How does an antibody cover a surface where oily leucine and methionine side chains lie beside arginine, lysine and histidine? It has to bury the nonpolar groups without leaving the polar ones short of partners. The target here is a bacterial protein of the SCP-2 sterol transfer family. All structures and binding outcomes below are computed, not measured.

The target sequence is: MLESLADTINADAALVRRGRYVNATMLWDLGDERYAVAIEHGRVVSVQKPHVMATWTFAVRAPLSEWQEFWHADPKPGSHDILALLRRQVAVVEGDLHPFMANLMYFKGVLAAPRQGAK

The starting antibody variable domains are: VH: QVQLVQSGAEVKKPGASVKVSCKASGYNITNLLINWVRQAPGQGLEWMGWIFFGGSVTNYAQKVQGRVTMTADTSTSTAYMDLRSLRSDDTAVYYCARGPIYFTPDEPRDMSVWGQGTTVTVSS VL: DIVMTQTPLSLSVTPGQPASISCKSSQSPLEGGDPLALYWYLQKPGQPPQLLIYELSKRASGVPDRFSGSGSGTDFTLKISRVEAEDVGIYYCMQNPDLINTFGQGTKVEIK

Backbone model:
Amino acid sequence: MLESLADTINADAALVRRGRYVNATMLWDLGDERYAVAIEHGRVVSVQKPHVMATWTFAVRAPLSEWQEFWHADPKPGSHDILALLRRQVAVVEGDLHPFMANLMYFKGVLAAPRQGAK
Amino acid sequence: QVQLVQSGAEVKKPGASVKVSCKASGYNITNLLINWVRQAPGQGLEWMGWIFFGGSVTNYAQKVQGRVTMTADTSTSTAYMDLRSLRSDDTAVYYCARGPIYFTPDEPRDMSVWGQGTTVTVSS
Amino acid sequence: DIVMTQTPLSLSVTPGQPASISCKSSQSPLEGGDPLALYWYLQKPGQPPQLLIYELSKRASGVPDRFSGSGSGTDFTLKISRVEAEDVGIYYCMQNPDLINTFGQGTKVEIK
């Protein structure tokens, strides 16, 4: 589902620059599927389904149906931004949230990257 | 029971600094976000910024940028707001308030828990 | 920055009568605003603010059902169906879609 994520993000020079101090692994939980997204200096260096012993810096979790609406070109109000998902309690963030909170605009861009071609 | 307890009233001269404390009790503070809000006499509420305890991430209101430093001590569960180069128009009640619900799953609402307030008077 | 504009700034109400307070945001949903990131607070005399309404229309715990919030787009309203003496104070709207908290100017409610 997110197999092309690295190509999409790394092709966006402005986004990569915005995250140039980010070195973290984000667990992206889509419900039935989960992806460990490893980031070095704002570039996605791997996207892998986590192994049993895998670790990550922090996780962002929501049902696939919420991510599908989030990824529309024109999402409904309340589904348009990660903070809106969190406010509605349909998403959670957990773990070491320092990278997320310090780089909020970068992670908003990463989470919105699957909106490709919809704009 | 979730509570925020603030330090006592302060009287300062112009040009001095003030450091207000806000002790959180009844929480796991790992992902605690604390807002600071002030209210001058007869005036409305003015947001000053927040501090996130995880790595001491801060976000300051533009009006006080450069004069404010917010810090946190996780060992004592205490947030601090240090305001420098005080002027008479910094006379206000200073409040701390707990941040957004999604960092504390047992508290579903932003700024539903407030400290009692700390009166800071700046006069010659 | 978002600007939140409240009207009226002052309101005198006969006990038992309704009251209505308007709040307008300068940020539209088309500009990334979130109408659900809207809160109402009451500050009673000598007290810290207390949360009344969160997420546009949800009442905080212990808030009587005579308080209701509504709105859409950039226009929001707090209604008090029957004002009581304990409702005296200053009412603030607040919006924080990006965790930057912006308060309205406040509406002072008094009993006539």
């Amino acid at each position: 589902m997110l197999e092309s994520l690295a190509d999409t993000i790394n092709a966006d020079a402005a986004l990569v620059r915005r995250g140039r101090y980010v070195n973290a692994t984000m667990l992206w939980d889509l419900g039935d599927e989960r992806y460990a997204v490893a980031i070095e200096h704002g570039r996605v260096v791997s996207v892998q389904k986590p192994h049993v012993m895998a670790t990550w810096t922090f996780a962002v979790r929501a049902p696939l149906s919420e991510w599908q609406e989030f990824w529309h070109a024109d999402p409904k109000p309340g589904s348009h931004d990660i903070l809106a998902l969190l406010r509605r309690q349909v998403a959670v963030v957990e773990g070491d949230l320092h990278p997320f909170m310090a780089n909020l605009m970068y992670f908003k861009g990463v989470l919105a990257a699957p909106r490709q071609g919809a704009k | 029971q979730v509570q925020l307890v603030q330090s006592g009233a302060e009287v300062k001269k112009p040009g001095a600094s003030v450091k207000v404390s806000c002790k959180a009790s009844g929480y796991n503070i790992t992902n605690l976000l604390i807002n600071w809000v002030r209210q001058a006499p007869g005036q409305g509420l003015e947001w000053m910024g927040w501090i996130f305890f995880g790595g001491s991430v801060t976000n300051y209101a533009q009006k006080v940028q450069g004069r404010v430093t917010m810090t946190a001590d996780t060992s004592t569960s205490t947030a601090y707001m240090d305001l420098r180069s005080l002027r008479s128009d910094d006379t206000a009640v200073y409040y701390c308030a707990r941040g957004p619900i999604y960092f504390t799953p047992d508290e579903p609402r932003d700024m539903s828990v407030w400290g009692q307030g700390t009166t800071v008077t700046v006069s010659s | 920055d978002i600007v939140m504009t409240q009207t009226p700034l002052s309101l005198s109400v006969t006990p038992g009568q309704p009251a209505s307070i308007s709040c307008k945001s300068s940020q539209s949903p088309l500009e990334g605003g979130d109408p659900l990131a809207l809160y109402w607070y009451l500050q009673k005399p000598g007290q810290p603010p207390q949360l009344l309404i969160y997420e546009l229309s949800k009442r905080a715990s212990g808030v009587p059902d005579r308080f209701s919030g509504s709105g859409s787009g950039t226009d929001f309203t707090l209604k008090i169906s029957r004002v009581e003496a304990e409702d005296v104070g200053i009412y603030y709207c607040m919006q924080n879609p990006d965790l930057i908290n912006t308060f309205g100017q406040g509406t002072k409610v008094e009993i006539k």

Numbering runs sequentially along each chain, without a standard antibody scheme. Antibody residues are marked heavy or light, and unmarked residues belong to the target. Each candidate is compared with the template, the best design up to that point.

How is light A37P predicted to fare against the starting template? It fares far worse. Light Ala37, in CDR-L1, rests against Arg87, but with proline there the antibody cannot be placed on the target with confidence. Proline restricts the backbone and removes an amide hydrogen, which may distort the loop.

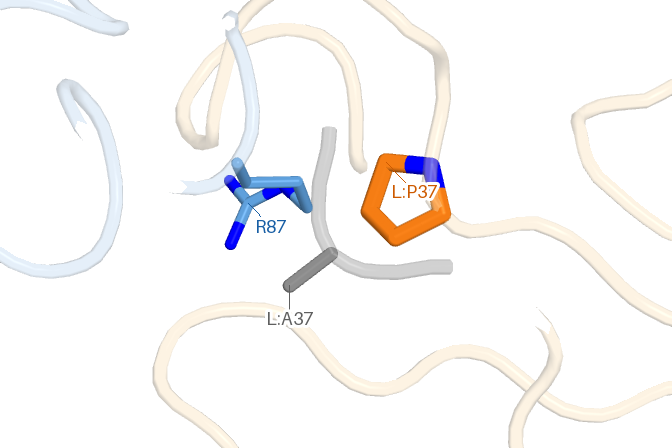
Light A37P is shown near Arg87, with the old side chain gray, the new one orange and target residues blue. These views use one predicted model apiece and draw its polar contacts as dashes; the discussion ignores those that don't recur across predictions.

Does predicted binding rise after light L36Q? No, it stays about flat, and the template is unchanged. Light Leu36 in CDR-L1 lies against Arg88, whereas glutamine only grazes Arg87. The leucine's contact with Arg88 appears to contribute little.

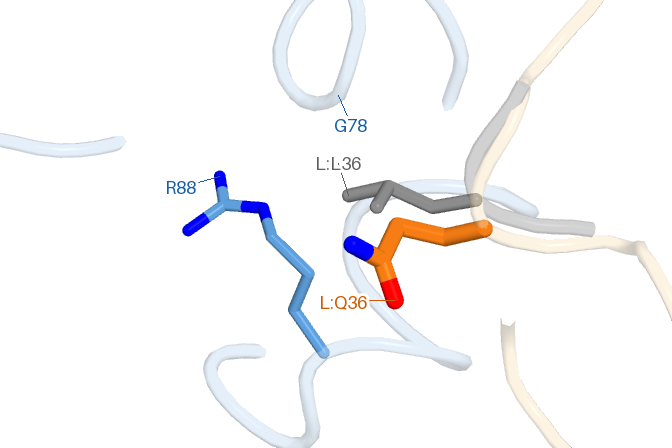
Light L36Q is shown with target Gly78 and Arg88.

Is heavy L33N a tighter or a looser binder in the model? Looser. Both side chains at this CDR-H1 position merely brush Met101, and heavy Phe103 even gains contact with Leu86. The contacts do not explain the decline.

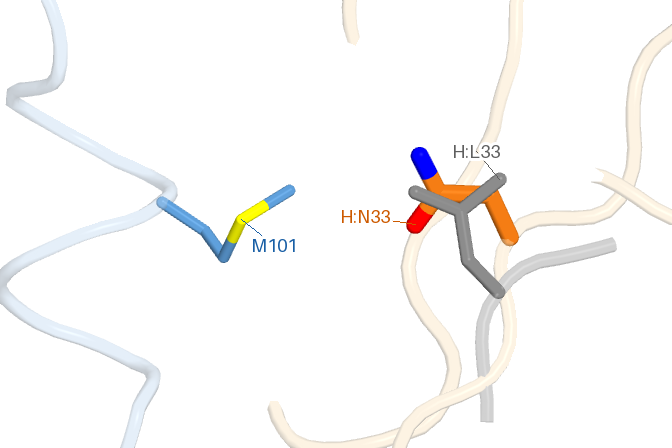
Heavy L33N is shown with target Met101.

How does light E55Y compare with the template in the prediction? It fares about equally and is not adopted. Glutamate and tyrosine both lean on Arg87 from CDR-L2, while heavy Val57 loses contact with His98. A negative charge seems unnecessary here, despite the nearby arginine.

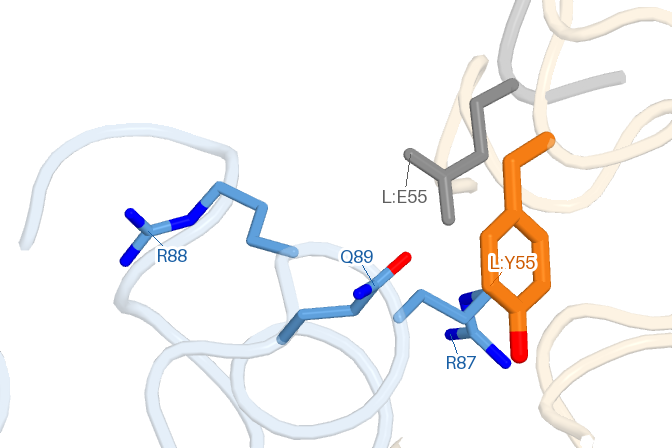
Light E55Y is shown with target Arg87, Arg88 and Gln89.

Is binding expected to rise after light P97I? No, it stays roughly level, so proline remains. The backbone of light Pro97 in CDR-L3 hydrogen-bonds to Arg87, while isoleucine makes no lasting contact. New contacts elsewhere may compensate: heavy Phe103 with Phe100, heavy Pro108 with Gln89, and light Leu99 with Met101.

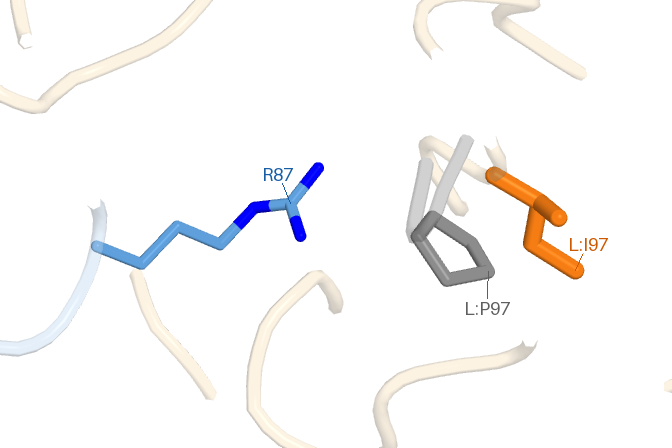
Light P97I is shown with target Arg87.

Is heavy Y102V predicted to bind more tightly or more loosely? Neither; it roughly matches the template, which stays. Heavy Tyr102 in CDR-H3 spans Leu83, Leu86 and Arg87, whereas the smaller valine reaches only Leu86. Heavy Phe103 now also meets Leu86, and the light Asn96 backbone hydrogen-bonds to Arg87, perhaps offsetting the missing ring.

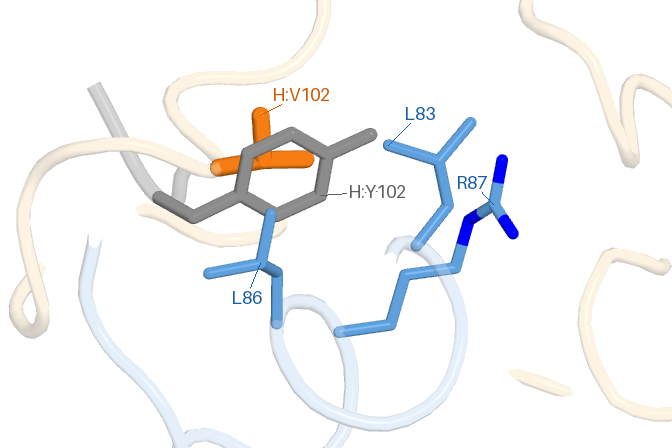
Heavy Y102V is shown with target Leu83, Leu86 and Arg87.

How does the candidate heavy G54I + heavy V57Y fare in the model? It fares far worse. In the template's CDR-H2, heavy Gly54 skims His98, and heavy Val57 nestles against His98, Met101 and Ala102. The candidate yields no reliable binding arrangement. Added bulk may crowd this helix, although neither mutation is tested alone.

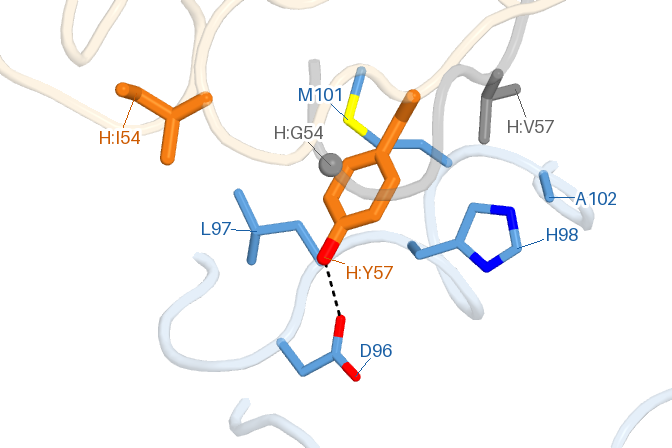
Heavy G54I + heavy V57Y is shown with target Asp96, Leu97, His98, Met101 and Ala102.

Does computed binding rise after heavy N31H + heavy V57R? No, it falls steeply. Heavy Asn31 in CDR-H1 sits at the edge of Leu97, heavy Val57 covers the helix, and replacing both leaves the position of the antibody uncertain. A long, charged arginine may suit valine's largely nonpolar niche poorly, but the histidine could also be responsible.

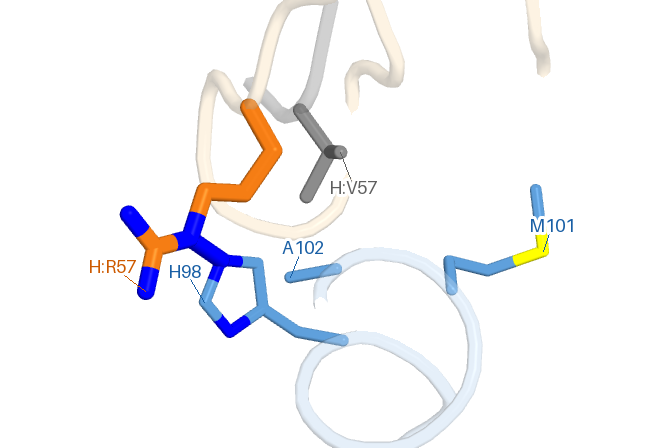
Heavy V57R is shown with target His98, Met101 and Ala102.

Is heavy F52L + light L30E expected to be a tighter or a looser binder? Tighter, and it becomes the template. Heavy Phe52 in CDR-H2 contacts Leu97 and Met101, and leucine extends that coverage to His98. The backbones of heavy Phe53 and heavy Gly55 gain hydrogen bonds to His98, and heavy Tyr102 gains one to Arg87. The smaller side chain may let the loop settle closer. Light position 30 in CDR-L1 has no persistent target contact before or after, but an indirect or electrostatic effect is possible, so the credit belongs to the pair.

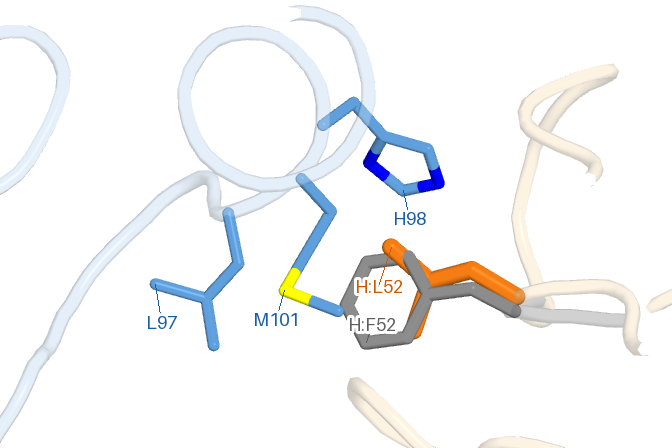
Heavy F52L is shown with target Leu97, His98 and Met101.

How is heavy L52S + heavy V57P predicted to fare against this template? It fares far worse. Serine gives up the leucine's contacts with Leu97, His98 and Met101, while proline keeps His98 and Ala102 but loses Met101. Hydrogen bonds from heavy Asn31 to the Gly95 backbone and from the heavy Phe53 backbone to His98 disappear, although the light Gly32 backbone gains one to His80. Together, the mutations probably strip too much nonpolar cover from the helix.

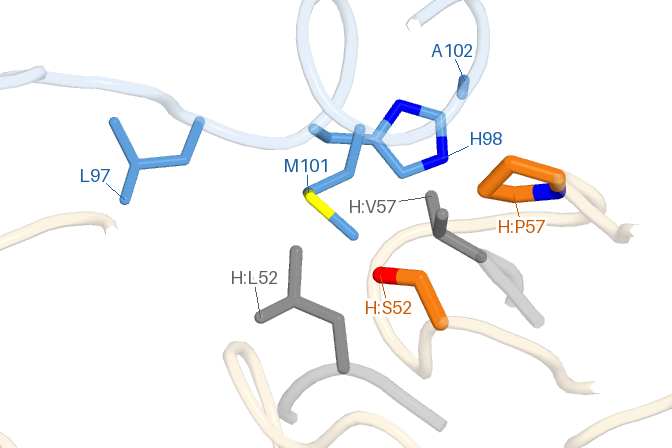
Heavy L52S + heavy V57P is shown with target Leu97, His98, Met101 and Ala102.

Does predicted binding rise after heavy N31R? Yes, it rises, and this candidate becomes the template. Heavy Asn31 by now touches Leu97 and hydrogen-bonds to the Gly95 backbone. Arginine preserves both interactions and also bonds to the Val93 backbone, plausibly because its long side chain can bring hydrogen donors to more distant carbonyls. Heavy Phe103 gains Leu83 and Phe100, while light Leu99 leaves Leu83.

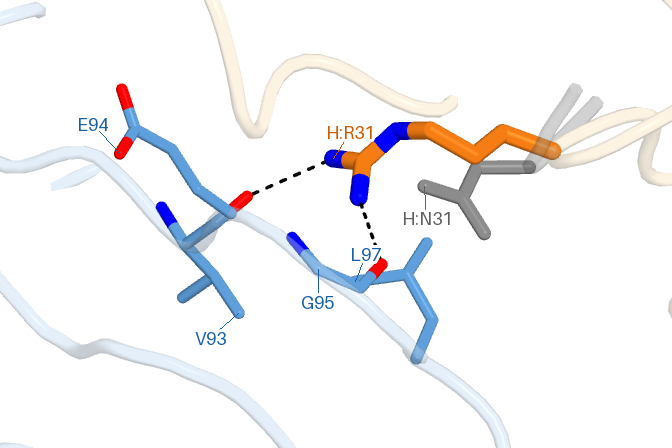
Heavy N31R is shown with target Val93, Glu94, Gly95 and Leu97.

Does the model make heavy F103L a tighter or a looser binder than the template? Looser. Heavy Phe103 in CDR-H3 sits among Leu83, Leu86, Val93, Leu97, Phe100 and Met101, and its backbone hydrogen-bonds to that of Val93. Leucine holds none of these contacts steadily, and heavy Arg109 loses its bond to the Arg87 backbone. Light-chain contacts shift without making up the loss. This pocket appears to need the ring's size and shape as well as its hydrophobicity.

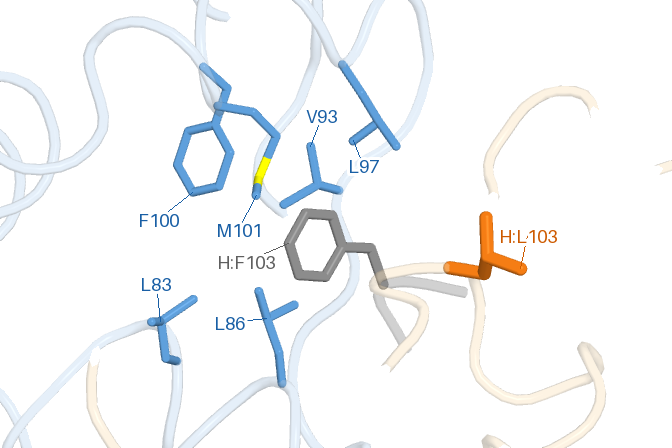
Heavy F103L is shown with target Leu83, Leu86, Val93, Leu97, Phe100 and Met101.

How does light L36F fare in the prediction? It fares worse. In this template light Leu36 rests on Arg87, which phenylalanine hardly reaches, although light Asp34 gains contact with His80. Glutamine was tolerated in the earlier template with similarly faint contact, so the trouble may be the ring's rigid bulk.

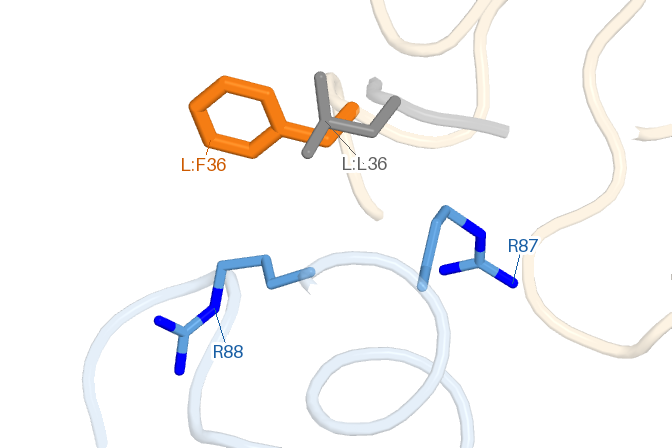
Light L36F is shown with target Arg87 and Arg88.

Is binding predicted to rise after light N96D? No, it falls. Light Asn96 in CDR-L3 only brushes Arg87, whereas aspartate forms a salt bridge and a backbone hydrogen bond with it. However, light Pro97 loses its own bond to Arg87, light Leu36 leaves that arginine, and light Pro29 leaves Pro77. The new charge pair apparently costs more in displaced contacts than it supplies.

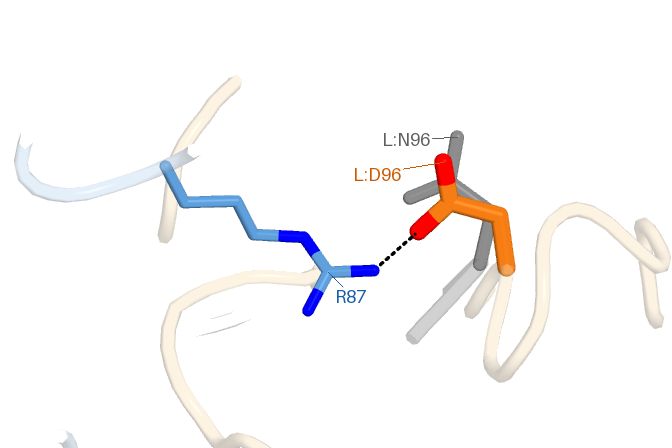
Light N96D is shown with target Arg87.

Is heavy T104Y a tighter or a looser binder in the model? Looser. Heavy Thr104 in CDR-H3 skirts Val92, Val93 and Glu94, and tyrosine makes equally faint contact with Val92, Val93 and Gly95. Heavy Arg31 loses its bond to Val93, heavy Phe103 loses Leu83, and light Leu36 loses Arg87, while light Asp34 gains His80. The ring seems to disturb its neighbors without finding a niche of its own.

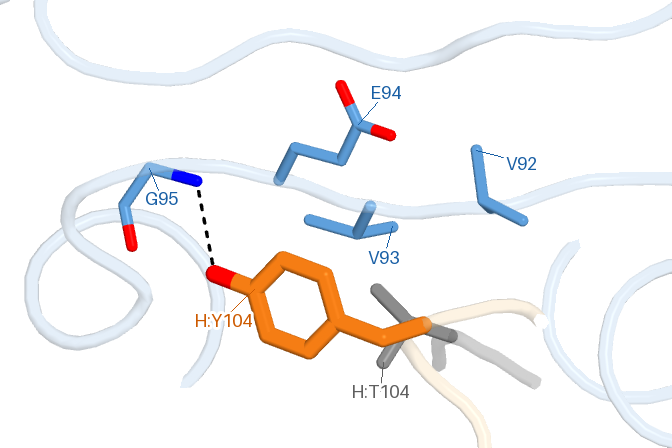
Heavy T104Y is shown with target Val92, Val93, Glu94 and Gly95.

The best design overall carries heavy N31R + heavy F52L + light L30E. It has a confidently modelled interface and is predicted to bind far better than the starting antibody.

Its sequence is: VH: QVQLVQSGAEVKKPGASVKVSCKASGYNITRLLINWVRQAPGQGLEWMGWILFGGSVTNYAQKVQGRVTMTADTSTSTAYMDLRSLRSDDTAVYYCARGPIYFTPDEPRDMSVWGQGTTVTVSS VL: DIVMTQTPLSLSVTPGQPASISCKSSQSPEEGGDPLALYWYLQKPGQPPQLLIYELSKRASGVPDRFSGSGSGTDFTLKISRVEAEDVGIYYCMQNPDLINTFGQGTKVEIK

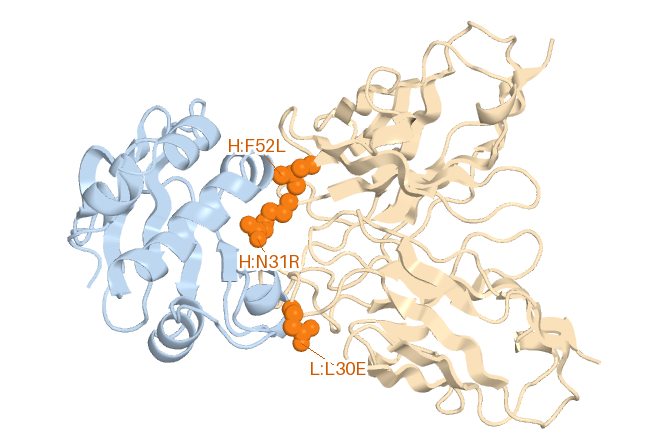
The whole final complex is shown, with the target pale blue, the antibody pale orange and side chains that differ from the start as orange spheres.

What, then, does this target want? The predictions favor an aromatic ring at heavy 103 to fill the hydrophobic pocket, and a long hydrogen donor, arginine, at heavy 31 to reach the backbone of Val93 and Gly95. Along the helix bearing Leu97, His98 and Met101, they favor compact nonpolar side chains at heavy 52 and 57 beside heavy Trp50, though the evidence comes from paired mutations. Arg87 is already well attended by heavy Tyr102, the light Asp34 salt bridge and the light Pro97 backbone, while light Asp98 pairs with Lys108. Light 55, light 97 and heavy 102 each tolerate a substitution in the starting design.

The predictions argue against proline at light 37, asparagine at heavy 33, rings at light 36 or heavy 104, and an extra acid at light 96. They also disfavor enlarging heavy 54 and 57 together, or combining serine at heavy 52 with proline at heavy 57.